# Reading an antibody interface on a HicA family toxin

This site posed a problem of mixed chemistry. On the target, a type II toxin-antitoxin system HicA family toxin from Aureispira, hydrophobic and aromatic residues lay among lysines, arginines and glutamates. A binder had to cover the greasy patches without stranding the charges beside them.

Target sequence: MAKRKLKYTPANLKKLENLFKEVGYKIIYEKGHFNSGYCIVNERKTIVVNKFYKTDTRITCLLTILNEIEVSIEDLEPETGTFYQDLDF

Starting antibody Fv: VH: QVQLQESGPGLVKPSETLSLTCTVSGYSDISDSSWGWIRQPPGKGLEWIGSILGGRFTSYNPSLKTRVTISVDTSKNQFSLKLSSVTAADTAVYYCARGLTIDDDDVIYGSGDFDIWGQGTMVTVSS VL: QSALTQPPSASGSPGQSVTISCTGTSSDSRLMDFVSWYQQHPGKAPKLMIYEVSNRPSGVPDRFSGSKSGNTASLTVSGLQAEDEADYYCSSFDESLALVFGGGTKLTVL

A model of the two together, with the target as the first chain:
Amino acid sequence: MAKRKLKYTPANLKKLENLFKEVGYKIIYEKGHFNSGYCIVNERKTIVVNKFYKTDTRITCLLTILNEIEVSIEDLEPETGTFYQDLDF
Amino acid sequence: QVQLQESGPGLVKPSETLSLTCTVSGYSDISDSSWGWIRQPPGKGLEWIGSILGGRFTSYNPSLKTRVTISVDTSKNQFSLKLSSVTAADTAVYYCARGLTIDDDDVIYGSGDFDIWGQGTMVTVSS
Amino acid sequence: QSALTQPPSASGSPGQSVTISCTGTSSDSRLMDFVSWYQQHPGKAPKLMIYEVSNRPSGVPDRFSGSKSGNTASLTVSGLQAEDEADYYCSSFDESLALVFGGGTKLTVL
Repeated sequence: MAKRKLKYTPANLKKLENLFKEVGYKIIYEKGHFNSGYCIVNERKTIVVNKFYKTDTRITCLLTILNEIEVSIEDLEPETGTFYQDLDF
Repeated sequence: QVQLQESGPGLVKPSETLSLTCTVSGYSDISDSSWGWIRQPPGKGLEWIGSILGGRFTSYNPSLKTRVTISVDTSKNQFSLKLSSVTAADTAVYYCARGLTIDDDDVIYGSGDFDIWGQGTMVTVSS
Repeated sequence: QSALTQPPSASGSPGQSVTISCTGTSSDSRLMDFVSWYQQHPGKAPKLMIYEVSNRPSGVPDRFSGSKSGNTASLTVSGLQAEDEADYYCSSFDESLALVFGGGTKLTVL
């Protein structure tokens, strides 16, 4: 099985952001002294990422969150589903 | 139009807790944005107290951090400030404010700034 | 102990341009990429005039402009009008990523 290690590029960051959008998450990049994370408040799904993070740290943060949530392949567009299944995180 | 209104007691005794509420009107769900508290002692400059984002993620001024709690009540579209153990140095006009955000391809970028402010409420700490 | 230093006052005559400076004390000049400017008339709440150095919110006249060079940000008010007489505060982040305001500059229109 040849799962490709994700390169931490702006293009791959965008793909990861789109994945979260397809599963109903809103991503907010905000400045401040706080730990990044996610929450569900009144059925609203929100991810907060520290805006001071660069691309590689943003990807690491989003992959960590992805590992903590449930994702159904049926909820993803086909191209996004392929991207998701190829991830090694 | 989004409007913010501070409410709470105008007089607080030393050592007690200052408690203020900001009511947000014209906005459907305050857990979708960033909200802050800023104060200004009479005749002096602005001081950021803290902010809350997504209804849960807080950031506090380090000089006040041990005394500050900011929280949200989404059912009432309100967010609140509690500042414990007040002294005369906490006498100020207190403002609540909405964080400015930029939506770019369904990703939201917060500027760390406040584009809509309440009118302010004076709180005096006196025995 | 503000991390941002502003002159306490500035002045100009109607129609002139005035520049107000805001200088950071952090060795990381990238924090000055997030400078904002607020205008405050007496007895009123602050109004955001410039964010992230040079961007104007909707409704702010283009005679207000912002720039930075190194660790110093500047607010320029051109075509000075009587209603521009106010206090002006810069804001940004300190090295702990806490939001900080400068001490304020009182702009007087002569």

Numbering runs sequentially along each chain. All structures and outcomes here were computed, and no affinity was measured. Each design was built on, and compared with, the best one so far, called the reference.

## The heavy-chain loops and the target strands

Heavy-chain F57Y+Y109I was flagged for a possible affinity loss. F57 had rested against target G37, Y38, C39 and V48, and Y109 against target Y29 and K51. The mutant could not be placed reliably, so neither the added hydroxyl nor the lost ring could be singled out.

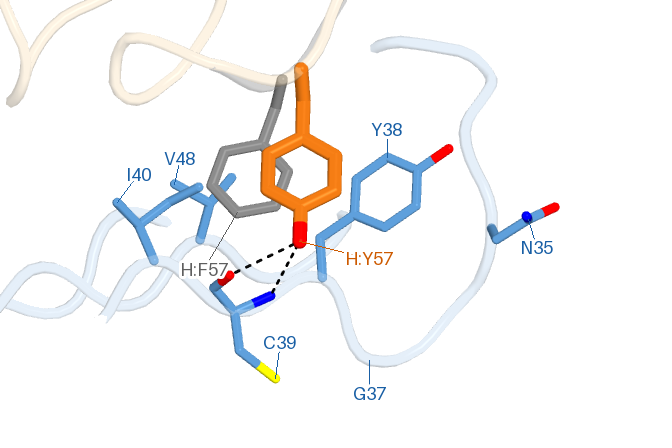
Heavy-chain F57Y near target Y38, C39 and V48, with the old side chain gray, the new one orange and target residues blue. These views use one predicted model apiece and draw its polar contacts as dashes; a bond that most other predictions lack is treated as absent in the text.

Heavy-chain D29Q+G110Y with light-chain R30Q was a probable large impairment. D29 had formed a salt bridge with target R44, the G110 backbone had bonded to target Y29 and K51, and R30 had sat near the like-charged target K54. Again the model found no dependable binding geometry, leaving the cause open.

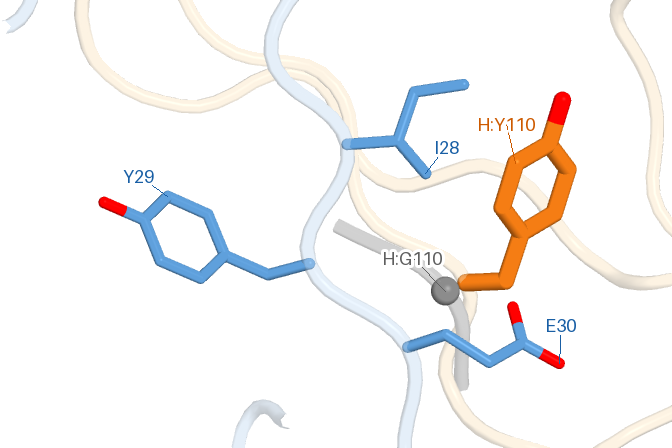
Heavy-chain G110Y with target I28, Y29 and E30.

Predicted affinity for heavy-chain G54L+R56I+G110Q went up. Where glycine had only grazed the target, L54 lay against target I28 and made a backbone hydrogen bond to R44. I56 gave up the arginine's contact with target C39, while Q110 kept the backbone bonds and reached target E30. Added nonpolar contact plausibly helped, although no mutation was tested alone. This became the reference.

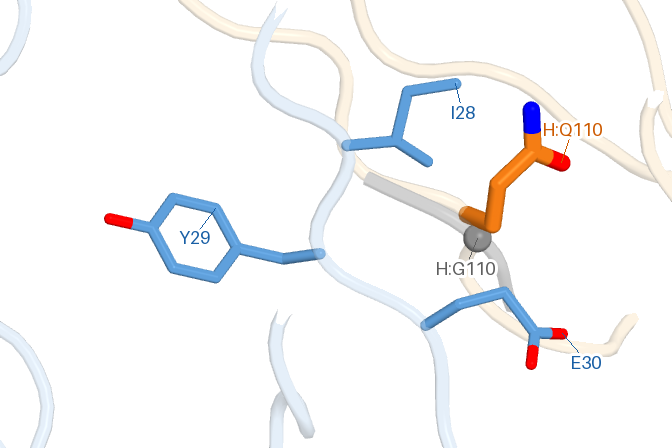
Heavy-chain G110Q beside target I28, Y29 and E30.

Heavy-chain V107I with light-chain L99N earned a flag for a possible affinity gain. I107 covered the same target residues as valine, E17, I27 and Y29, with an extra carbon. N99 hydrogen-bonded to target K31, where leucine had made no lasting contact. Either could have contributed, and both were carried forward.

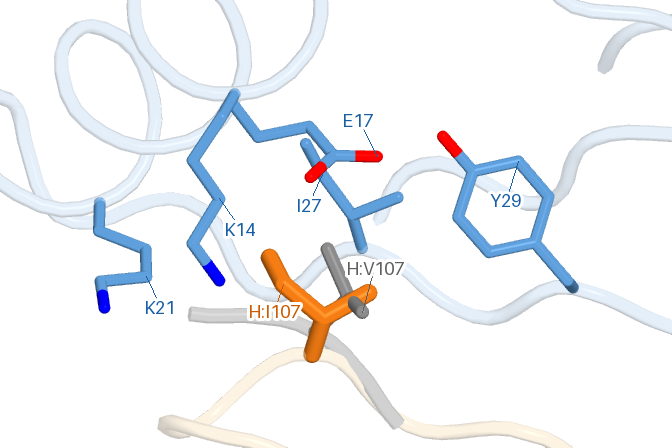
Heavy-chain V107I among target E17, I27 and Y29.

## Around target Y29 and K31

Heavy-chain Y109K was a probable severe impairment. Lysine still touched target Y29, but heavy-chain D105 lost its packing against target K14 and its backbone bond to K21. A flexible, charged chain was presumably a poor substitute for a broad ring against the target tyrosine.

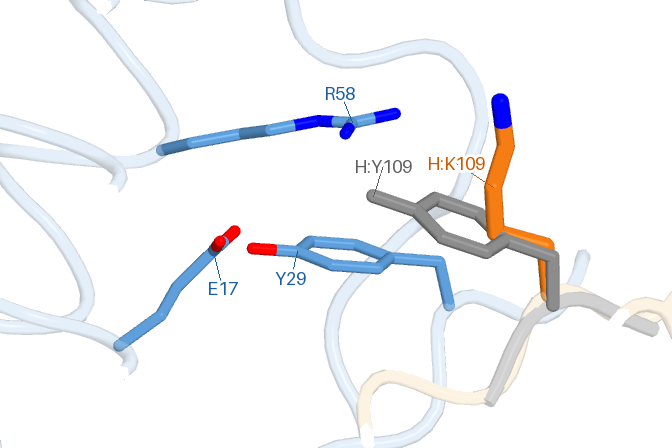
Heavy-chain Y109K with target E17, Y29 and R58.

Predicted affinity for heavy-chain D32R with light-chain F93L+N99D fell sharply. R32 lost the aspartate's marginal contact with target R44, and L93 kept target K31 but lost F52. D99 turned the hydrogen bond with K31 into a salt bridge, which did not rescue the combination. Lost aromatic packing was one possible cost.

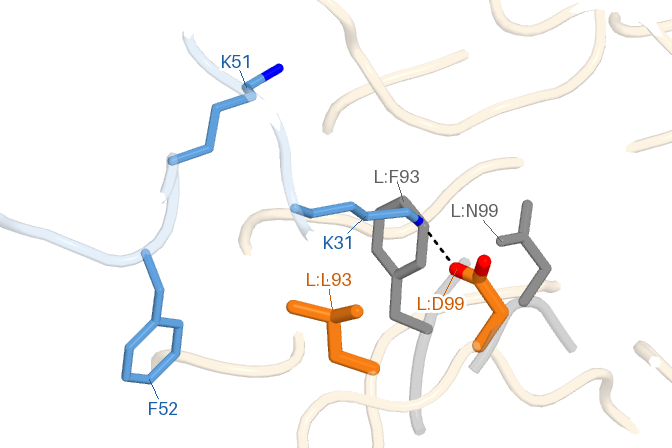
Light-chain F93L+N99D with target K31, K51 and F52.

Heavy-chain Y109D with light-chain S96G drew a flag for a possible affinity loss. D109 traded contact with target Y29 for a salt bridge to K51, and the backbones of heavy-chain Q110 and S111 let go of that lysine. Light-chain position 96 only brushed target H33 before and after. The new ion pair apparently could not replace the ring.

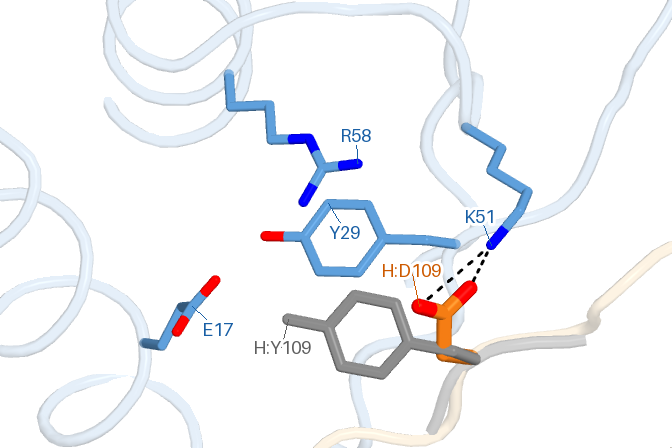
Heavy-chain Y109D near target Y29, K51 and R58.

Heavy-chain D106Q+Y109L was a probable large impairment. Q106 left target K21, and the binder shifted. L109 now touched target I28 and formed backbone bonds with I27 and Y29, the role heavy-chain I108 had played. This suggested that the loop had slipped along the target strand.

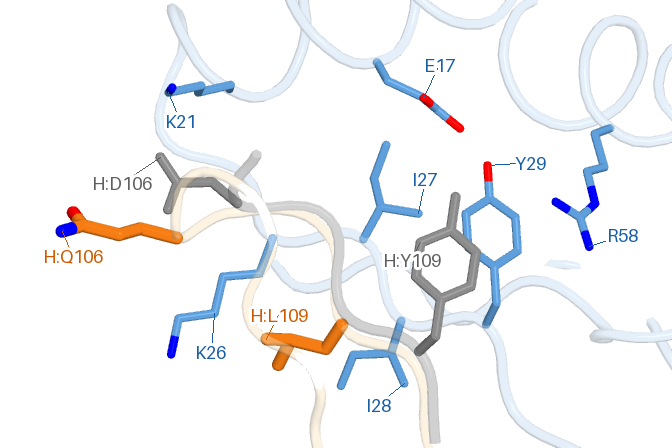
Heavy-chain Y109L+D106Q with target K21, I27, I28 and Y29.

## The hydrophobic strand face and its margins

Predicted affinity for heavy-chain L54F+D105L dropped steeply. L54 had contacted target I28 and R44, and D105 had made salt bridges with target K14 and K21. The mutant had no trustworthy modelled position. Crowding by the ring and loss of the acid were both plausible causes.

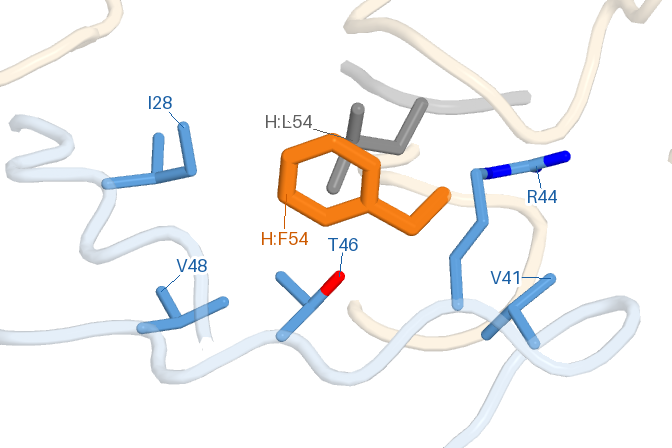
Heavy-chain L54F near target I28, V41 and R44.

Heavy-chain I108S was flagged for a possible affinity loss. Serine preserved the backbone bonds to target I27 and Y29 and still touched I28, but no longer reached K26. Lysine's long carbon stem offers a nonpolar surface, which the isoleucine had probably exploited.

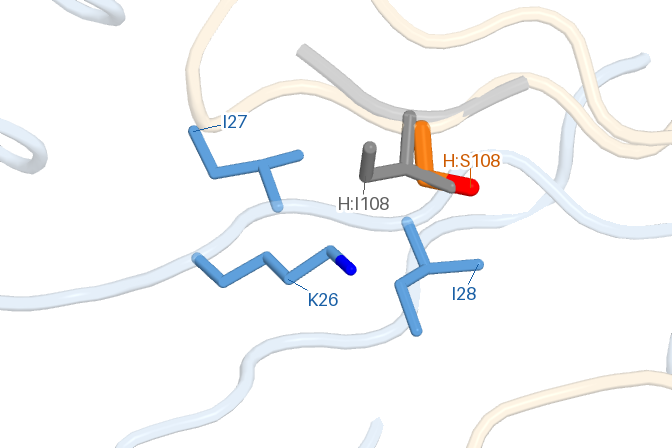
Heavy-chain I108S against target K26, I27 and I28.

Heavy-chain F57L was a probable wash. Phenylalanine had covered target F34, C39 and V41, whereas leucine kept only C39, and heavy-chain L54 picked up target T46. An aromatic ring seemed dispensable here. The reference stood.

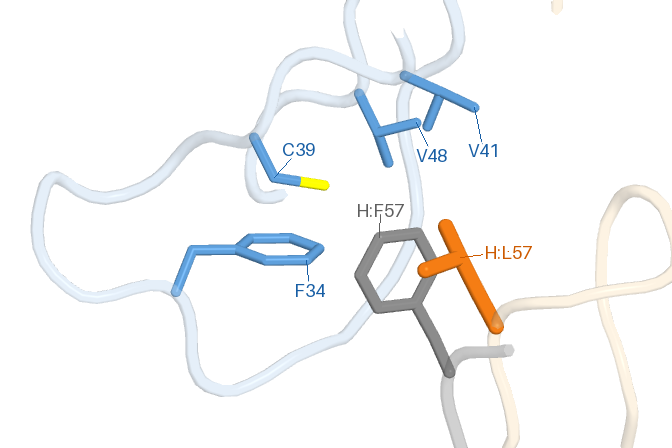
Heavy-chain F57L with target F34, C39 and V41.

## The light-chain rim and heavy-chain CDR3

Predicted affinity for light-chain R30K+F34T stayed about the same. R30 had hydrogen-bonded to the backbone of target F52, while K30 merely sat near the like-charged target K54. T34 scarcely reached target K51 and F52, which the phenylalanine had covered. These rim contacts apparently counted for little, and neither mutation was kept.

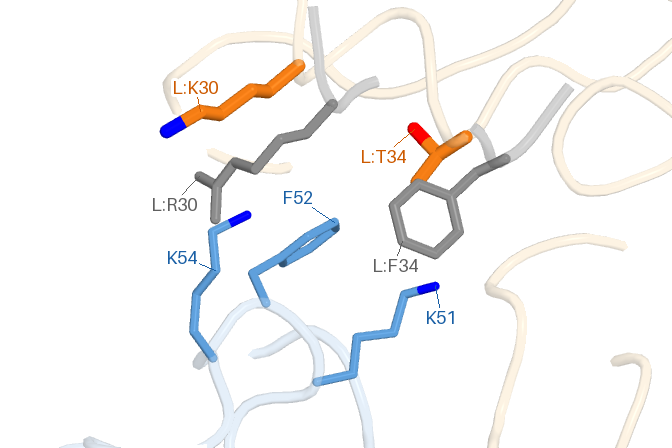
Light-chain F34T+R30K with target K51, F52 and K54.

Heavy-chain D106G was flagged for a possible affinity gain. Aspartate had leaned on target K21 without a salt bridge in the reference, and glycine only skimmed K21 and I27. Light-chain E52 gained a salt bridge to target K51. The local contacts did not explain the gain, though glycine may have eased the loop's turn. This became the reference.

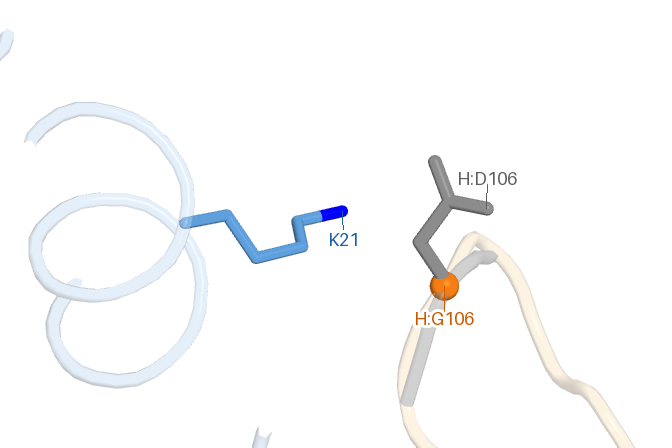
Heavy-chain D106G beside target K21.

Heavy-chain I107H+Y109Q with light-chain F34L was a probable major impairment. Isoleucine had spanned target E17, K21, I27 and Y29, but histidine retained only E17. Q109 still touched target Y29 and added a hydrogen bond to K51, while L34 kept target F52 and lost K51. Making both heavy-chain positions more polar was the likelier cause.

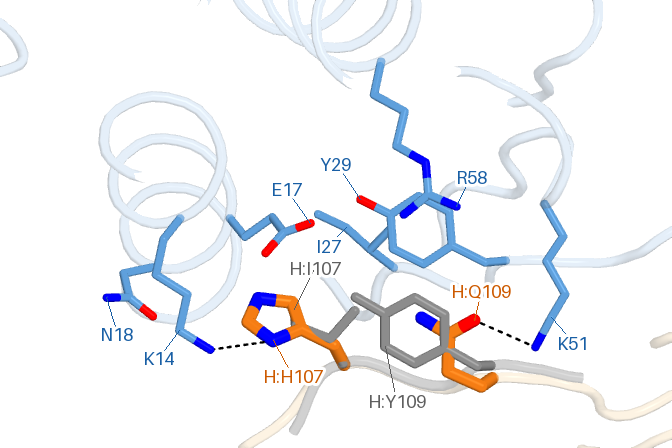
Heavy-chain I107H+Y109Q near target E17, I27, Y29 and K51.

Predicted affinity for heavy-chain I108T went down. Like serine, threonine kept the backbone bonds and target I28 but lost K26, and neighboring heavy-chain I107 lost target K21. Branching alone seemed insufficient without isoleucine's nonpolar reach.

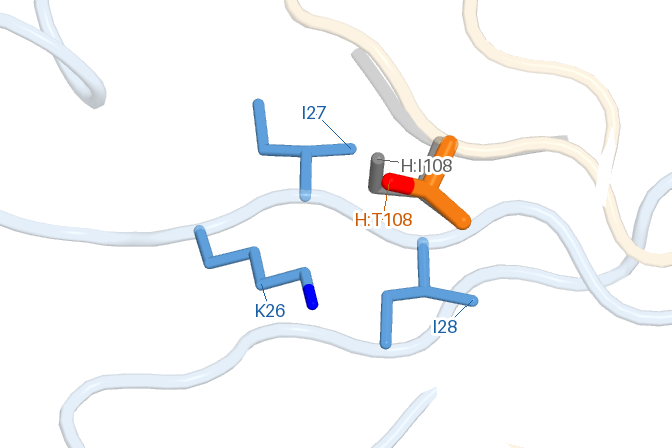
Heavy-chain I108T against target K26, I27 and I28.

## From target E30 to F52

Heavy-chain Q110Y with light-chain N99Q raised a flag for a possible large affinity loss. Y110 kept the glutamine's contacts and added target I28. However, Q99 lost the hydrogen bond to target K31, as did the backbone of light-chain L97. The released lysine or the bulky tyrosine could have been responsible.

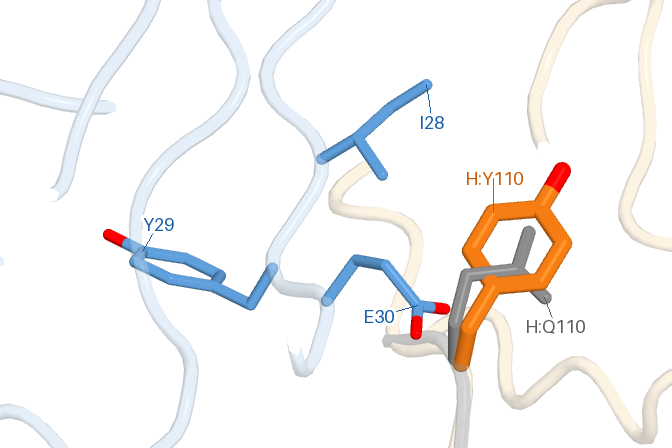
Heavy-chain Q110Y with target I28, Y29 and E30.

Heavy-chain Q110A with light-chain L97N was a probable improvement. Alanine kept the backbone bond to target Y29 and the contact with E30, but lost the bond to K51. N97 held target K31 and F52 as leucine had, and gave up H33. The contacts offered no clear reason for the gain, but suggested that position 110 needed little side chain. Both mutations entered the reference.

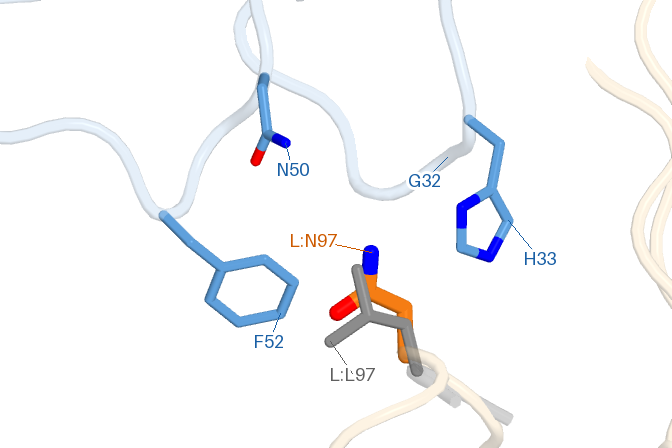
Light-chain L97N near target H33, N50 and F52.

Predicted affinity for light-chain R30V+N99S went down. Valine lost the arginine's contact with target F52, and serine hardly reached target K31, to which asparagine had hydrogen-bonded. Both shorter side chains probably fell short of their partners, so the reference stood.

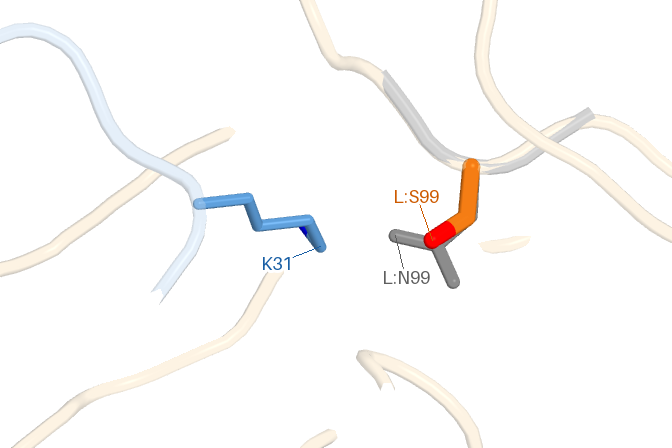
Light-chain N99S beside target K31.

## The interface as a whole

The best design carried heavy-chain G54L+R56I+D106G+V107I+G110A and light-chain L97N+L99N. It was predicted to bind far better than the starting antibody, with a confidently modelled interface.

Final sequence: VH: QVQLQESGPGLVKPSETLSLTCTVSGYSDISDSSWGWIRQPPGKGLEWIGSILLGIFTSYNPSLKTRVTISVDTSKNQFSLKLSSVTAADTAVYYCARGLTIDDDGIIYASGDFDIWGQGTMVTVSS VL: QSALTQPPSASGSPGQSVTISCTGTSSDSRLMDFVSWYQQHPGKAPKLMIYEVSNRPSGVPDRFSGSKSGNTASLTVSGLQAEDEADYYCSSFDESNANVFGGGTKLTVL

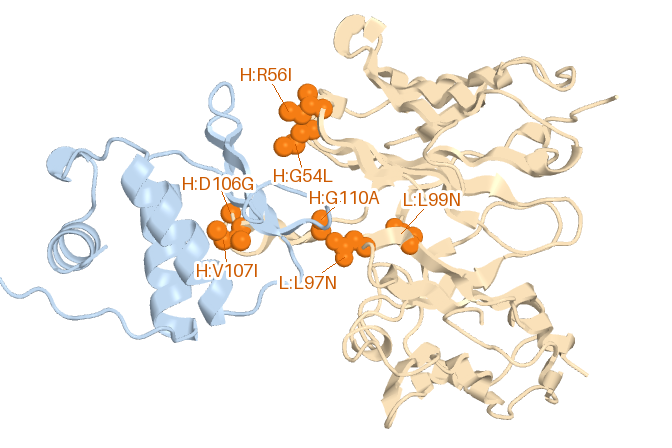
The final complex, with the target pale blue, the binder pale orange and side chains that differ from the start as orange spheres.

The predictions favored a heavy-chain CDR3 that paired its backbone with target I27 and Y29 through positions 108 and 110, and covered the surroundings with nonpolar side chains. That meant isoleucine at 107, isoleucine at 108 to reach target K26, and tyrosine at 109 against target Y29. Glycine suited 106, alanine sufficed at 110, and D105 supplied an acid for target K21.

On the flanks, the favored design placed heavy-chain L54 on target I28, with heavy-chain I56 and F57 over target V41, although leucine served about equally at 57. Light-chain F93 covered target K31 and F52, while the light-chain N97 backbone and N99 hydrogen-bonded to K31. Most of these preferences came from combined mutations and were less certain.

The clearest changes to avoid were small polar residues at heavy-chain 108 and lysine at 109. Every design that replaced heavy-chain Y109 or light-chain N99, or put tyrosine at heavy-chain 110, was predicted to bind less well, though usually with other mutations present. Despite the target's many lysines, the predictions did not favor designs that gained a salt bridge while giving up aromatic contact.